A methionine at the very start of the chain, with its flexible, sulfur-containing side chain, marks one edge of a mostly helical site on UvsY from Eurybiavirus. The binder is a nanobody of 115 residues. All structures and outcomes here are predictions from a model, and none has been checked by experiment.

Target sequence: MNLETLNDMWEKDSQLNDEKLDHDSLAIPKLHAKYLRLYNNFTTLRDQAELDVKRTYRDRWEYYTGKSEKPFPMKLIKTDVAIYLEADQEYQKSVLKAKYLNQMVESIKTILSAINNRSFHIKNAVEFAKFLKGYEI

Starting nanobody: QVQLQESGGGLVQAGGSLRLSCAASGSPVSKYQVTWYRQAPGKQREWVATMLSGDLIFYASSVEGRFTLSRDNAKNTVYLQMNSLKPEDTAVYYCNLFDVFDNYWGQGTQVTVSS

Folding the sequences together gives this model.
């Protein structure tokens, strides 16, 4: 699931809740449970990705300091190792993955907050969710 | 690179069933989040179902209870079992594999549900 898919799912779920609020408030706990399951899953994925950043950093440090099986072909002085590590593509990919998963977690948290605030700001929350989908692509 | 082959579409009467397959090659399907989308002519692409890593599955409200998403890691294939089909389910169905920066699409398989 990416941000586009999450936004599409929320857009439909928020519209159905507007129609059901005239007739049935029992859907709110089911909707909250749906997004809470999603939140817990992505929180676990984010936490694992953050640990993977640390492991990738150590593995690339061993590579650039000549401590891996097939080390970096140049001998680097200590100050240059940090420059190469921070620019390392495998390290950068791991950092970007962790940042993306954190953005997913924060987006789901915002949706859960909107569900919790439903009785006070239902119409405004639906209109803001549609507005945010147009800008957060 | 990952390649996807969708199959199992066709013509079916309302109330019938179909099973769509999405066979992946080049990487384990279990590495990715798997999503089914559908698109009817002249309409926007619609989210149908998503399987996250660890077999956690979410369905669109329009298909919940009728569609079942599953994965066979030995065959490297994802299935969408579609039961109690309605004419409104008529669309091209697309399989998508996603892993942050990797985003692979199949060519789609046509599903047509007649009254």
């Amino acid at each position: 699931m990416n941000l586009e898919t999450l936004n599409d799912m929320w857009e439909k779920d928020s519209q159905l809740n507007d129609e059901k609020l005239d007739h049935d408030s029992l859907a709110i706990p089911k909707l909250h449970a749906k997004y809470l399951r999603l939140y817990n899953n992505f929180t676990t994925l984010r936490d694992q990705a953050e640990l993977d950043v640390k492991r990738t950093y150590r593995d690339r440090w061993e590579y650039y300091t000549g401590k891996s099986e097939k080390p970096f072909p140049m001998k680097l002085i200590k100050t240059d190792v940090a420059i190469y590590l921070e620019a390392d593509q495998e390290y950068q990919k791991s950092v970007l993955k962790a940042k993306y998963l954190n953005q997913m977690v924060e987006s789901i948290k915002t949706i859960l907050s909107a569900i919790n605030n439903r009785s006070f700001h239902i119409k405004n929350a639906v209109e803001f969710a549609k507005f945010l989908k147009g800008y957060e692509i | 690179q990952v390649q996807l082959q969708e199959s199992g579409g066709g013509l079916v009467q309302a109330g019938g069933s179909l099973r769509l397959s999405c066979a992946a090659s080049g990487s384990p399907v279990s590495k990715y989040q798997v999503t089914w989308y559908r698109q009817a002519p002249g309409k926007q692409r619609e989210w149908v179902a998503t399987m996250l890593s660890g077999d956690l599955i979410f369905y669109a409200s329009s298909v919940e209870g009728r569609f079942t998403l599953s994965r066979d890691n030995a065959k490297n294939t994802v299935y969408l079992q579609m039961n109690s089909l309605k004419p409104e389910d008529t669309a091209v169905y697309y399989c998508n594999l996603f892993d942050v920066f990797d985003n692979y699409w199949g060519q789609g398989t046509q599903v047509t549900v007649s009254s």

Numbering runs sequentially along each chain and follows no antibody scheme. Every mutation is in the nanobody, and each round builds on, and is compared with, the best design so far. At the outset, the model cannot place the nanobody reliably on the target.

## Round 1

What happens on changing serine 53 to threonine in CDR2 and phenylalanine 98 to leucine in CDR3? Neither original residue has a known partner. The modelled interaction gets weaker, and the pair is dropped. The placement stays uncertain, so contacts offer no explanation.

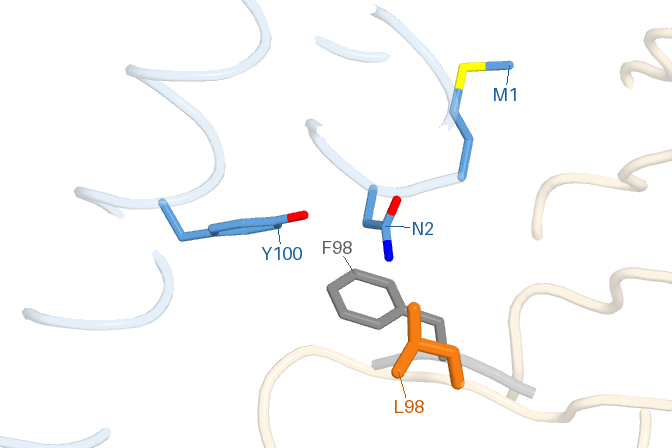
Phenylalanine 98 to leucine near the target's Met1, Asn2 and Tyr100, with the old side chain gray, the new one orange and target residues blue. Dashes in these pictures mark polar contacts in a single prediction; the discussion ignores those that don't recur across predictions.

## Round 2

How does phenylalanine 98 to leucine fare alone? The ring has no dependable contacts to begin with. Without it the modelled interface deteriorates, so Phe98 stays. This mutation could account for the previous result, though the unsettled pose hides the reason.

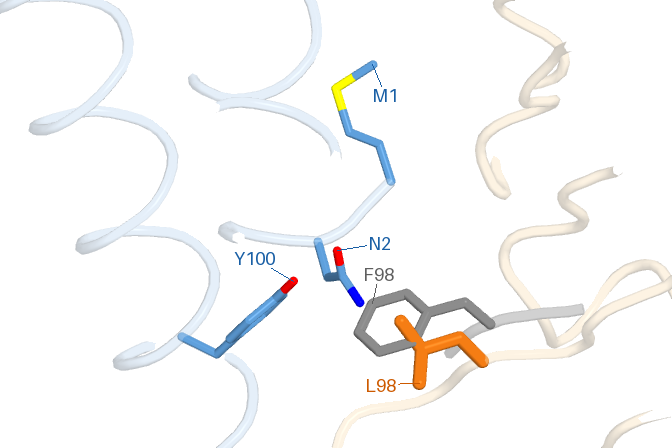
Phenylalanine 98 to leucine, with the target's Met1, Asn2 and Tyr100.

## Round 3

What about leucine 52 to aspartate in CDR2, with phenylalanine 98 to histidine? Both originals are hydrophobic and lack defined partners. The polar pair gives a weaker modelled interaction and is discarded. No clear pose emerges, and neither mutation can be singled out.

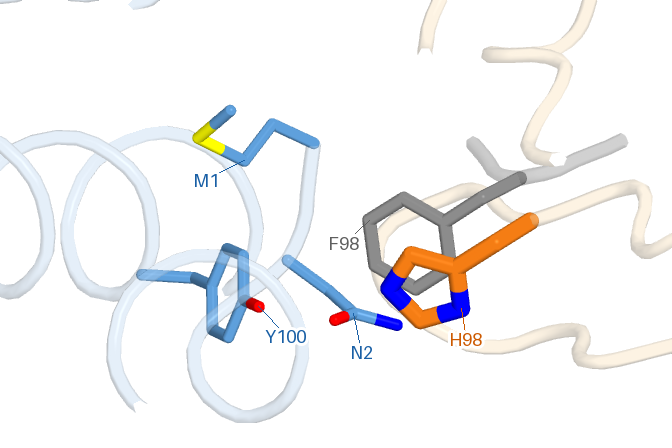
Phenylalanine 98 to histidine beside the target's Met1, Asn2 and Tyr100.

## Round 4

Do leucine 52 to isoleucine and isoleucine 57 to valine matter? These CDR2 residues have no established contacts. The modelled interface is essentially unchanged, and neither mutation is kept. Both preserve hydrophobic character, and the placement remains unresolved.

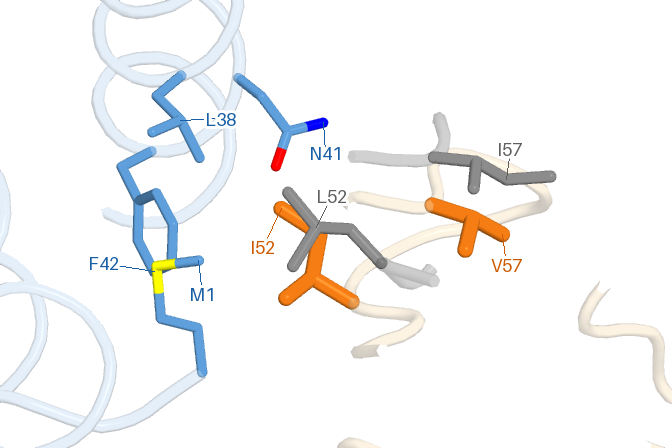
Leucine 52 to isoleucine and isoleucine 57 to valine, with the target's Met1, Leu38, Asn41 and Phe42.

## Round 5

What does valine 100 to tryptophan do in CDR3? The valine has no assignable partner. The modelled interaction holds about level, so Val100 remains. The tryptophan does rest against the target's Phe42, Lys97, Tyr100 and Leu101, but these contacts bring no clear advantage.

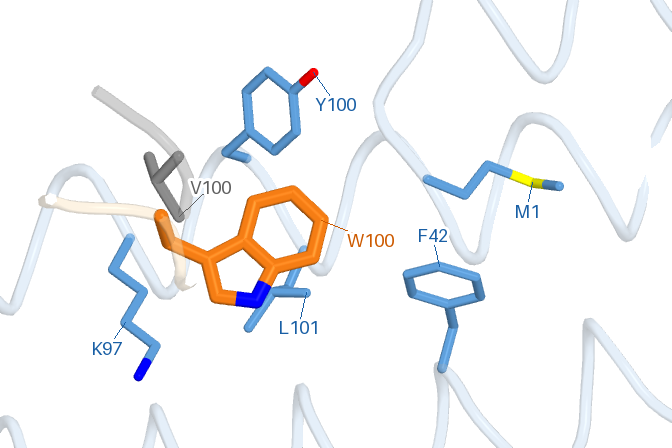
Valine 100 to tryptophan among the target's Met1, Phe42, Lys97, Tyr100 and Leu101.

## Round 6

Where do leucine 52 to proline and phenylalanine 98 to leucine lead? What the originals touch is still unknown. The modelled interface deteriorates, and both are rejected. The pose is unreliable, and since Leu98 is unfavorable alone, proline need not be the cause.

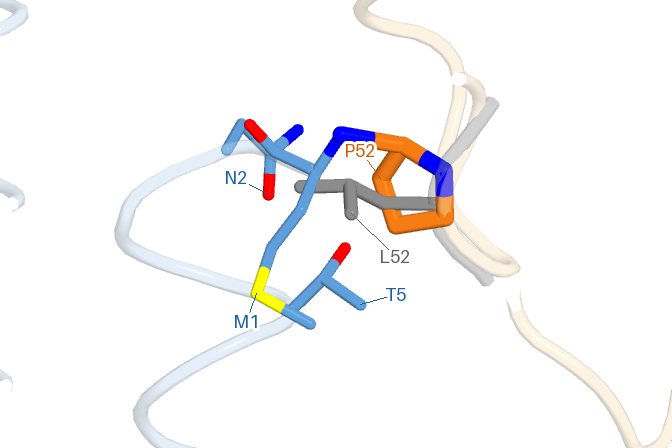
Leucine 52 to proline near the target's Met1, Asn2 and Thr5, with the old binder overlaid on the new pose.

## Round 7

What follows from glutamine 33 to tyrosine in CDR1? The glutamine has no identifiable partner. The modelled interaction gets weaker, and Gln33 is retained. A rigid ring may be harder to accommodate, but no dependable pose confirms this.

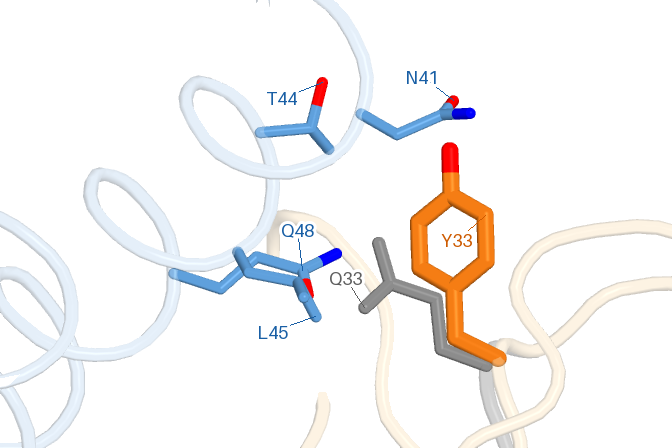
Glutamine 33 to tyrosine near the target's Asn41, Thr44, Leu45 and Gln48, with the old binder overlaid on the new pose.

## Round 8

How does CDR2 respond to leucine 52 to valine and leucine 56 to tryptophan? Neither leucine has settled contacts. The result is a weaker modelled interaction, so both leucines stay. With the placement still in doubt, the cause is unclear.

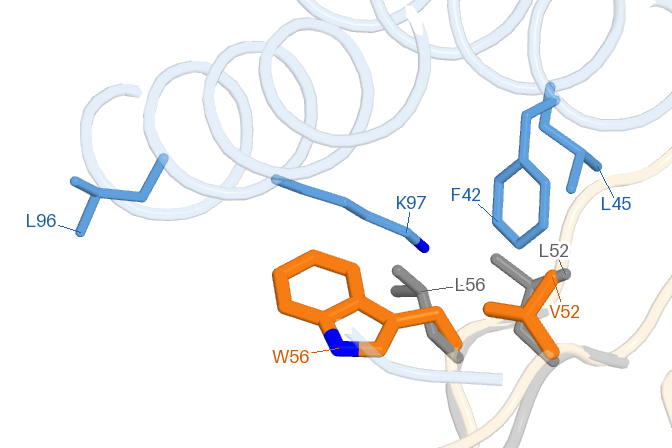
Leucine 52 to valine and leucine 56 to tryptophan near the target's Phe42, Leu45, Leu96 and Lys97, with the old binder overlaid on the new pose.

## Round 9

What is the effect of threonine 50 to tyrosine? This CDR2 threonine cannot yet be paired with any target residue. The modelled interface hardly changes, and the mutation is left behind. The larger side chain does not settle the pose.

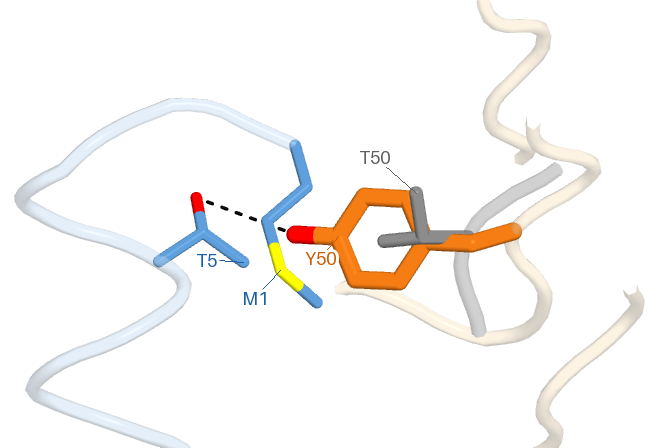
Threonine 50 to tyrosine beside the target's Met1 and Thr5.

## Round 10

What comes of leucine 52 to lysine with phenylalanine 58 to tyrosine? Both CDR2 originals lack firm contacts. The modelled interface deteriorates, and the starting design remains the best so far. Without a trustworthy pose, the added charge and hydroxyl cannot be judged separately.

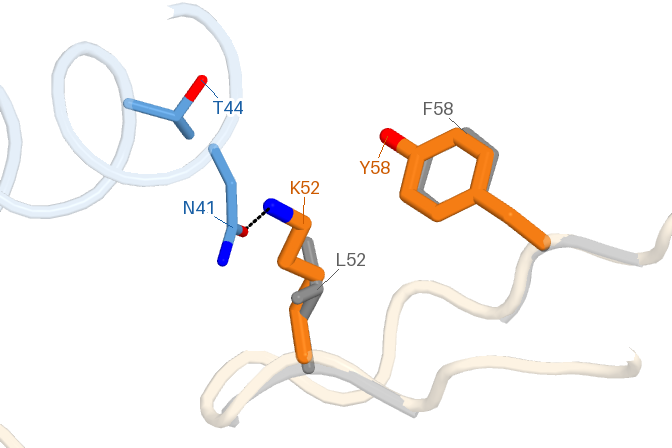
Leucine 52 to lysine and phenylalanine 58 to tyrosine near the target's Asn41 and Thr44, with the old binder overlaid on the new pose.

## Round 11

How do serine 53 to arginine and leucine 56 to valine work together? Neither old side chain has a clear partner. The modelled interaction stays much the same, and the pair is not adopted. Val56 lies against the target's Asn41, while Arg53 approaches the target's Lys97. Repulsion between these positive charges may offset any packing benefit.

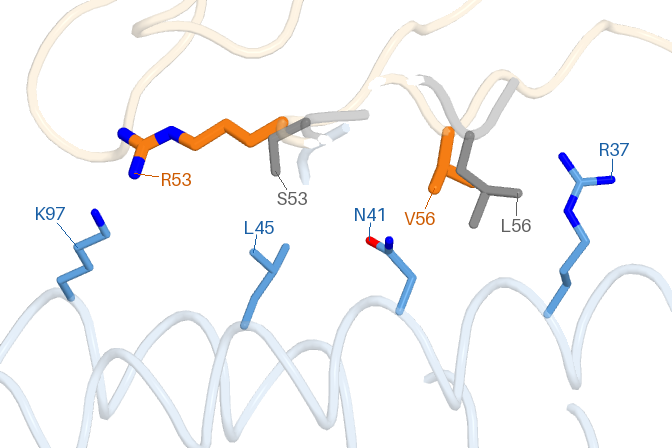
Leucine 56 to valine and serine 53 to arginine, with the target's Arg37, Asn41, Leu45 and Lys97.

## Round 12

Does aspartate 99 to glutamate in CDR3 make a difference? The aspartate has no reliably placed contact. The modelled interaction gets stronger, making this the best design so far. Glu99 forms a salt bridge with the target's Lys97. The charge is unchanged, so the extra methylene probably supplies useful reach.

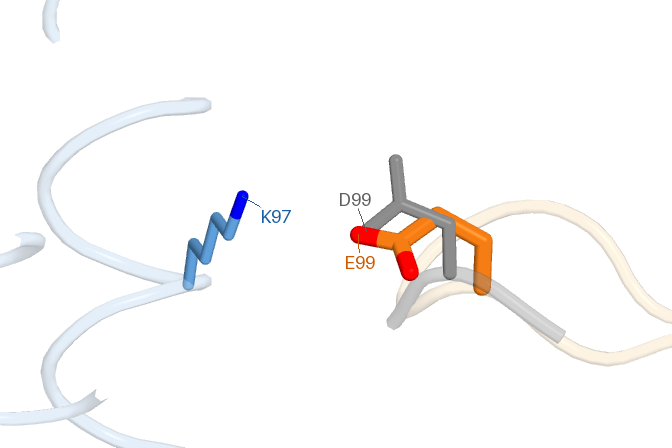
Aspartate 99 to glutamate beside the target's Lys97.

## Round 13

What does serine 53 to threonine do on this background? The serine only grazes the target's Asn41 and Leu45. Little changes in the modelled interface, and Ser53 stays. The threonine makes no lasting contact, which suggests a peripheral position.

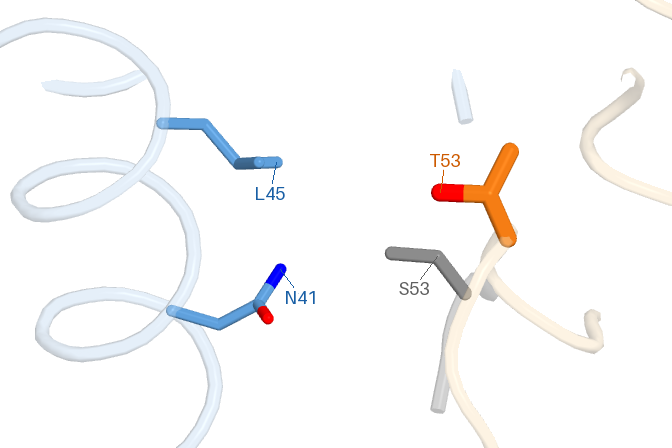
Serine 53 to threonine near the target's Asn41 and Leu45.

## Round 14

What results from glycine 54 to serine in CDR2 and asparagine 96 to tyrosine in CDR3? Neither original touches the target consistently. The modelled interface improves, and both mutations carry forward.

Ser54 hydrogen bonds to the target's Asn41, and Tyr96 to its Asn2. The nanobody's framework Tyr37 also settles against the target's Asp8, although the Glu99 salt bridge disappears. Hydroxyls suit asparagine's amide, and the new bonds plausibly outweigh that loss, but the two mutations share the credit.

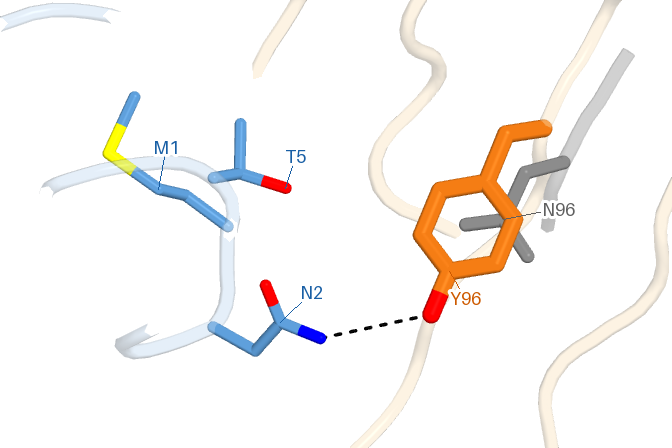
Asparagine 96 to tyrosine, with the target's Met1, Asn2 and Thr5.

## Round 15

What happens with tyrosine 96 to asparagine and valine 100 to isoleucine? Tyr96 bonds to the target's Asn2, and Val100 rests on the target's Lys97 and Tyr100. The modelled interaction gets weaker, so the pair is set aside.

Ile100 keeps the valine's partners, but Asn96 makes no stable contact. The nanobody's Tyr37 loses its hydrogen bond and packing with the target's Asp8, while the Glu99 salt bridge returns. Losing the reach of Tyr96 is the likelier cause, though the isoleucine may contribute.

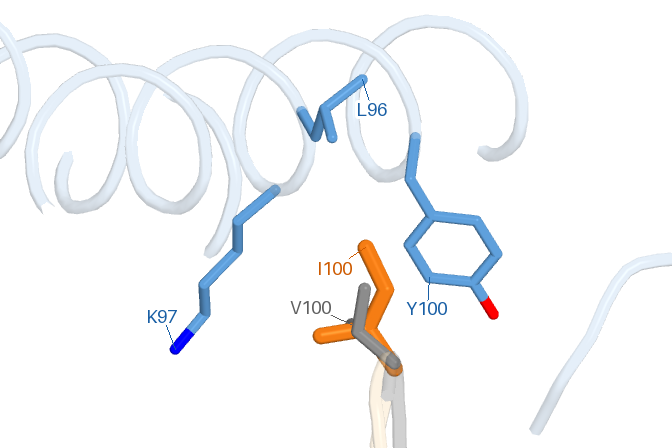
Valine 100 to isoleucine against the target's Leu96, Lys97 and Tyr100.

## Round 16

How do leucine 56 to isoleucine and phenylalanine 98 to tryptophan fare? Leu56 touches the target's Asn41, and Phe98 lies against its Met1, Asn2 and Tyr100. The modelled interface deteriorates sharply, and both mutations are dropped.

The new residues keep those partners, but contacts elsewhere suffer. The nanobody's Tyr37 and Trp47 no longer pack against the target's Asp8, and its Tyr59 loses a backbone hydrogen bond to the target's Lys34. The bulkier ring may lever the nanobody out of position, although the isoleucine cannot be excluded.

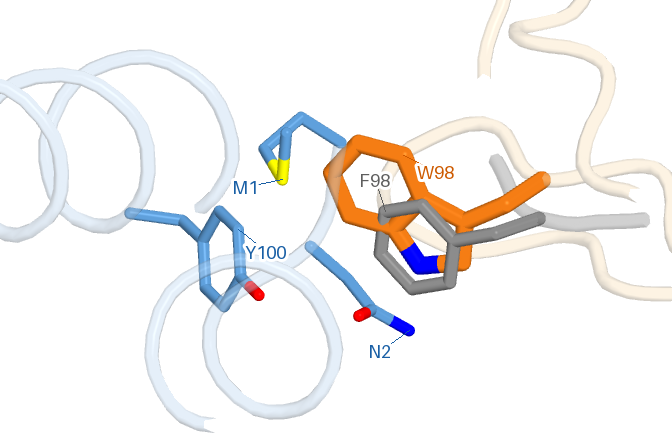
Phenylalanine 98 to tryptophan beside the target's Met1, Asn2 and Tyr100.

## Round 17

What about glutamine 33 to serine with phenylalanine 98 to aspartate? Gln33 packs against the target's Met1 and hydrogen bonds to that residue's backbone and to the target's Tyr100. Phe98 touches both of these and Asn2. The modelled interaction gets stronger, and both mutations are kept.

Ser33 preserves the bond to the target's Met1 backbone. Asp98 still packs against Met1 and Asn2 and adds hydrogen bonds to their backbone. The nanobody's Leu52 trades the target's Phe42 for Met1, and its Phe101 leaves the target's Lys93 for Lys97 and Tyr100. A compact carboxylate may suit exposed backbone NH groups in a way that leucine, histidine and the larger rings do not, but neither mutation is tested alone.

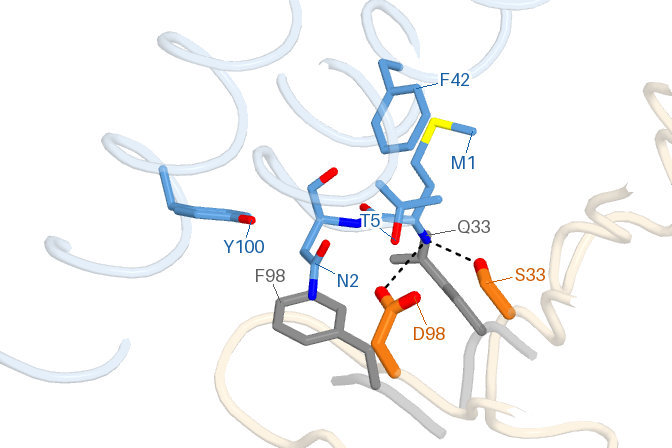
Phenylalanine 98 to aspartate and glutamine 33 to serine, with the target's Met1, Asn2, Thr5, Phe42 and Tyr100.

## The resulting design

The best design overall comes from round 17 and carries Ser33, Ser54, Tyr96, Asp98 and Glu99. Its modelled interaction is far stronger than that of the starting nanobody, and its interface is predicted with confidence.

Final nanobody: QVQLQESGGGLVQAGGSLRLSCAASGSPVSKYSVTWYRQAPGKQREWVATMLSSDLIFYASSVEGRFTLSRDNAKNTVYLQMNSLKPEDTAVYYCYLDEVFDNYWGQGTQVTVSS

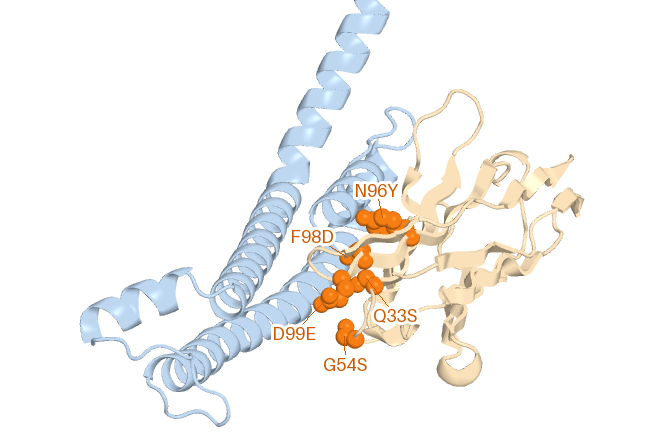
The whole final complex, with the target pale blue, the binder pale orange and side chains that differ from the start as orange spheres.

## What the target wants

What do the predictions favor? Around the target's Met1 and Asn2, they favor hydrogen-bonding partners: compact Ser33 and Asp98 for the backbone, and the longer Tyr96 for Asn2. The nanobody's Thr50 and Leu52 pack against the methionine.

Along the target's helices, Asn41 takes a hydroxyl from Ser54 and packing from Leu52 and Leu56. The nanobody's aromatic Phe58 covers the target's Met9, Lys34, Arg37 and Leu38, while Tyr59 adds a backbone bond to Lys34. In CDR3, hydrophobic Val100 and Phe101 rest on the target's Lys97 and Tyr100. Glu99 helps when introduced, but its salt bridge is absent from the final interface.

The framework contributes too. Its Tyr37 and Trp47 meet the target's Asp8, and its charges are complementary: Arg45 pairs with the target's Glu4 and Asp8, Glu46 with Lys12, and Glu64 with Lys30.

The predictions argue against leucine at nanobody position 98 and tyrosine at 33, at least in the starting design. More tentatively, they discourage tryptophan at 98 and shortening Tyr96. Extra bulk at 50 or 100 shows no benefit, nor does the pairing that puts a positive charge near the target's Lys97. Overall, they favor well-placed polar groups that leave the surrounding packing intact.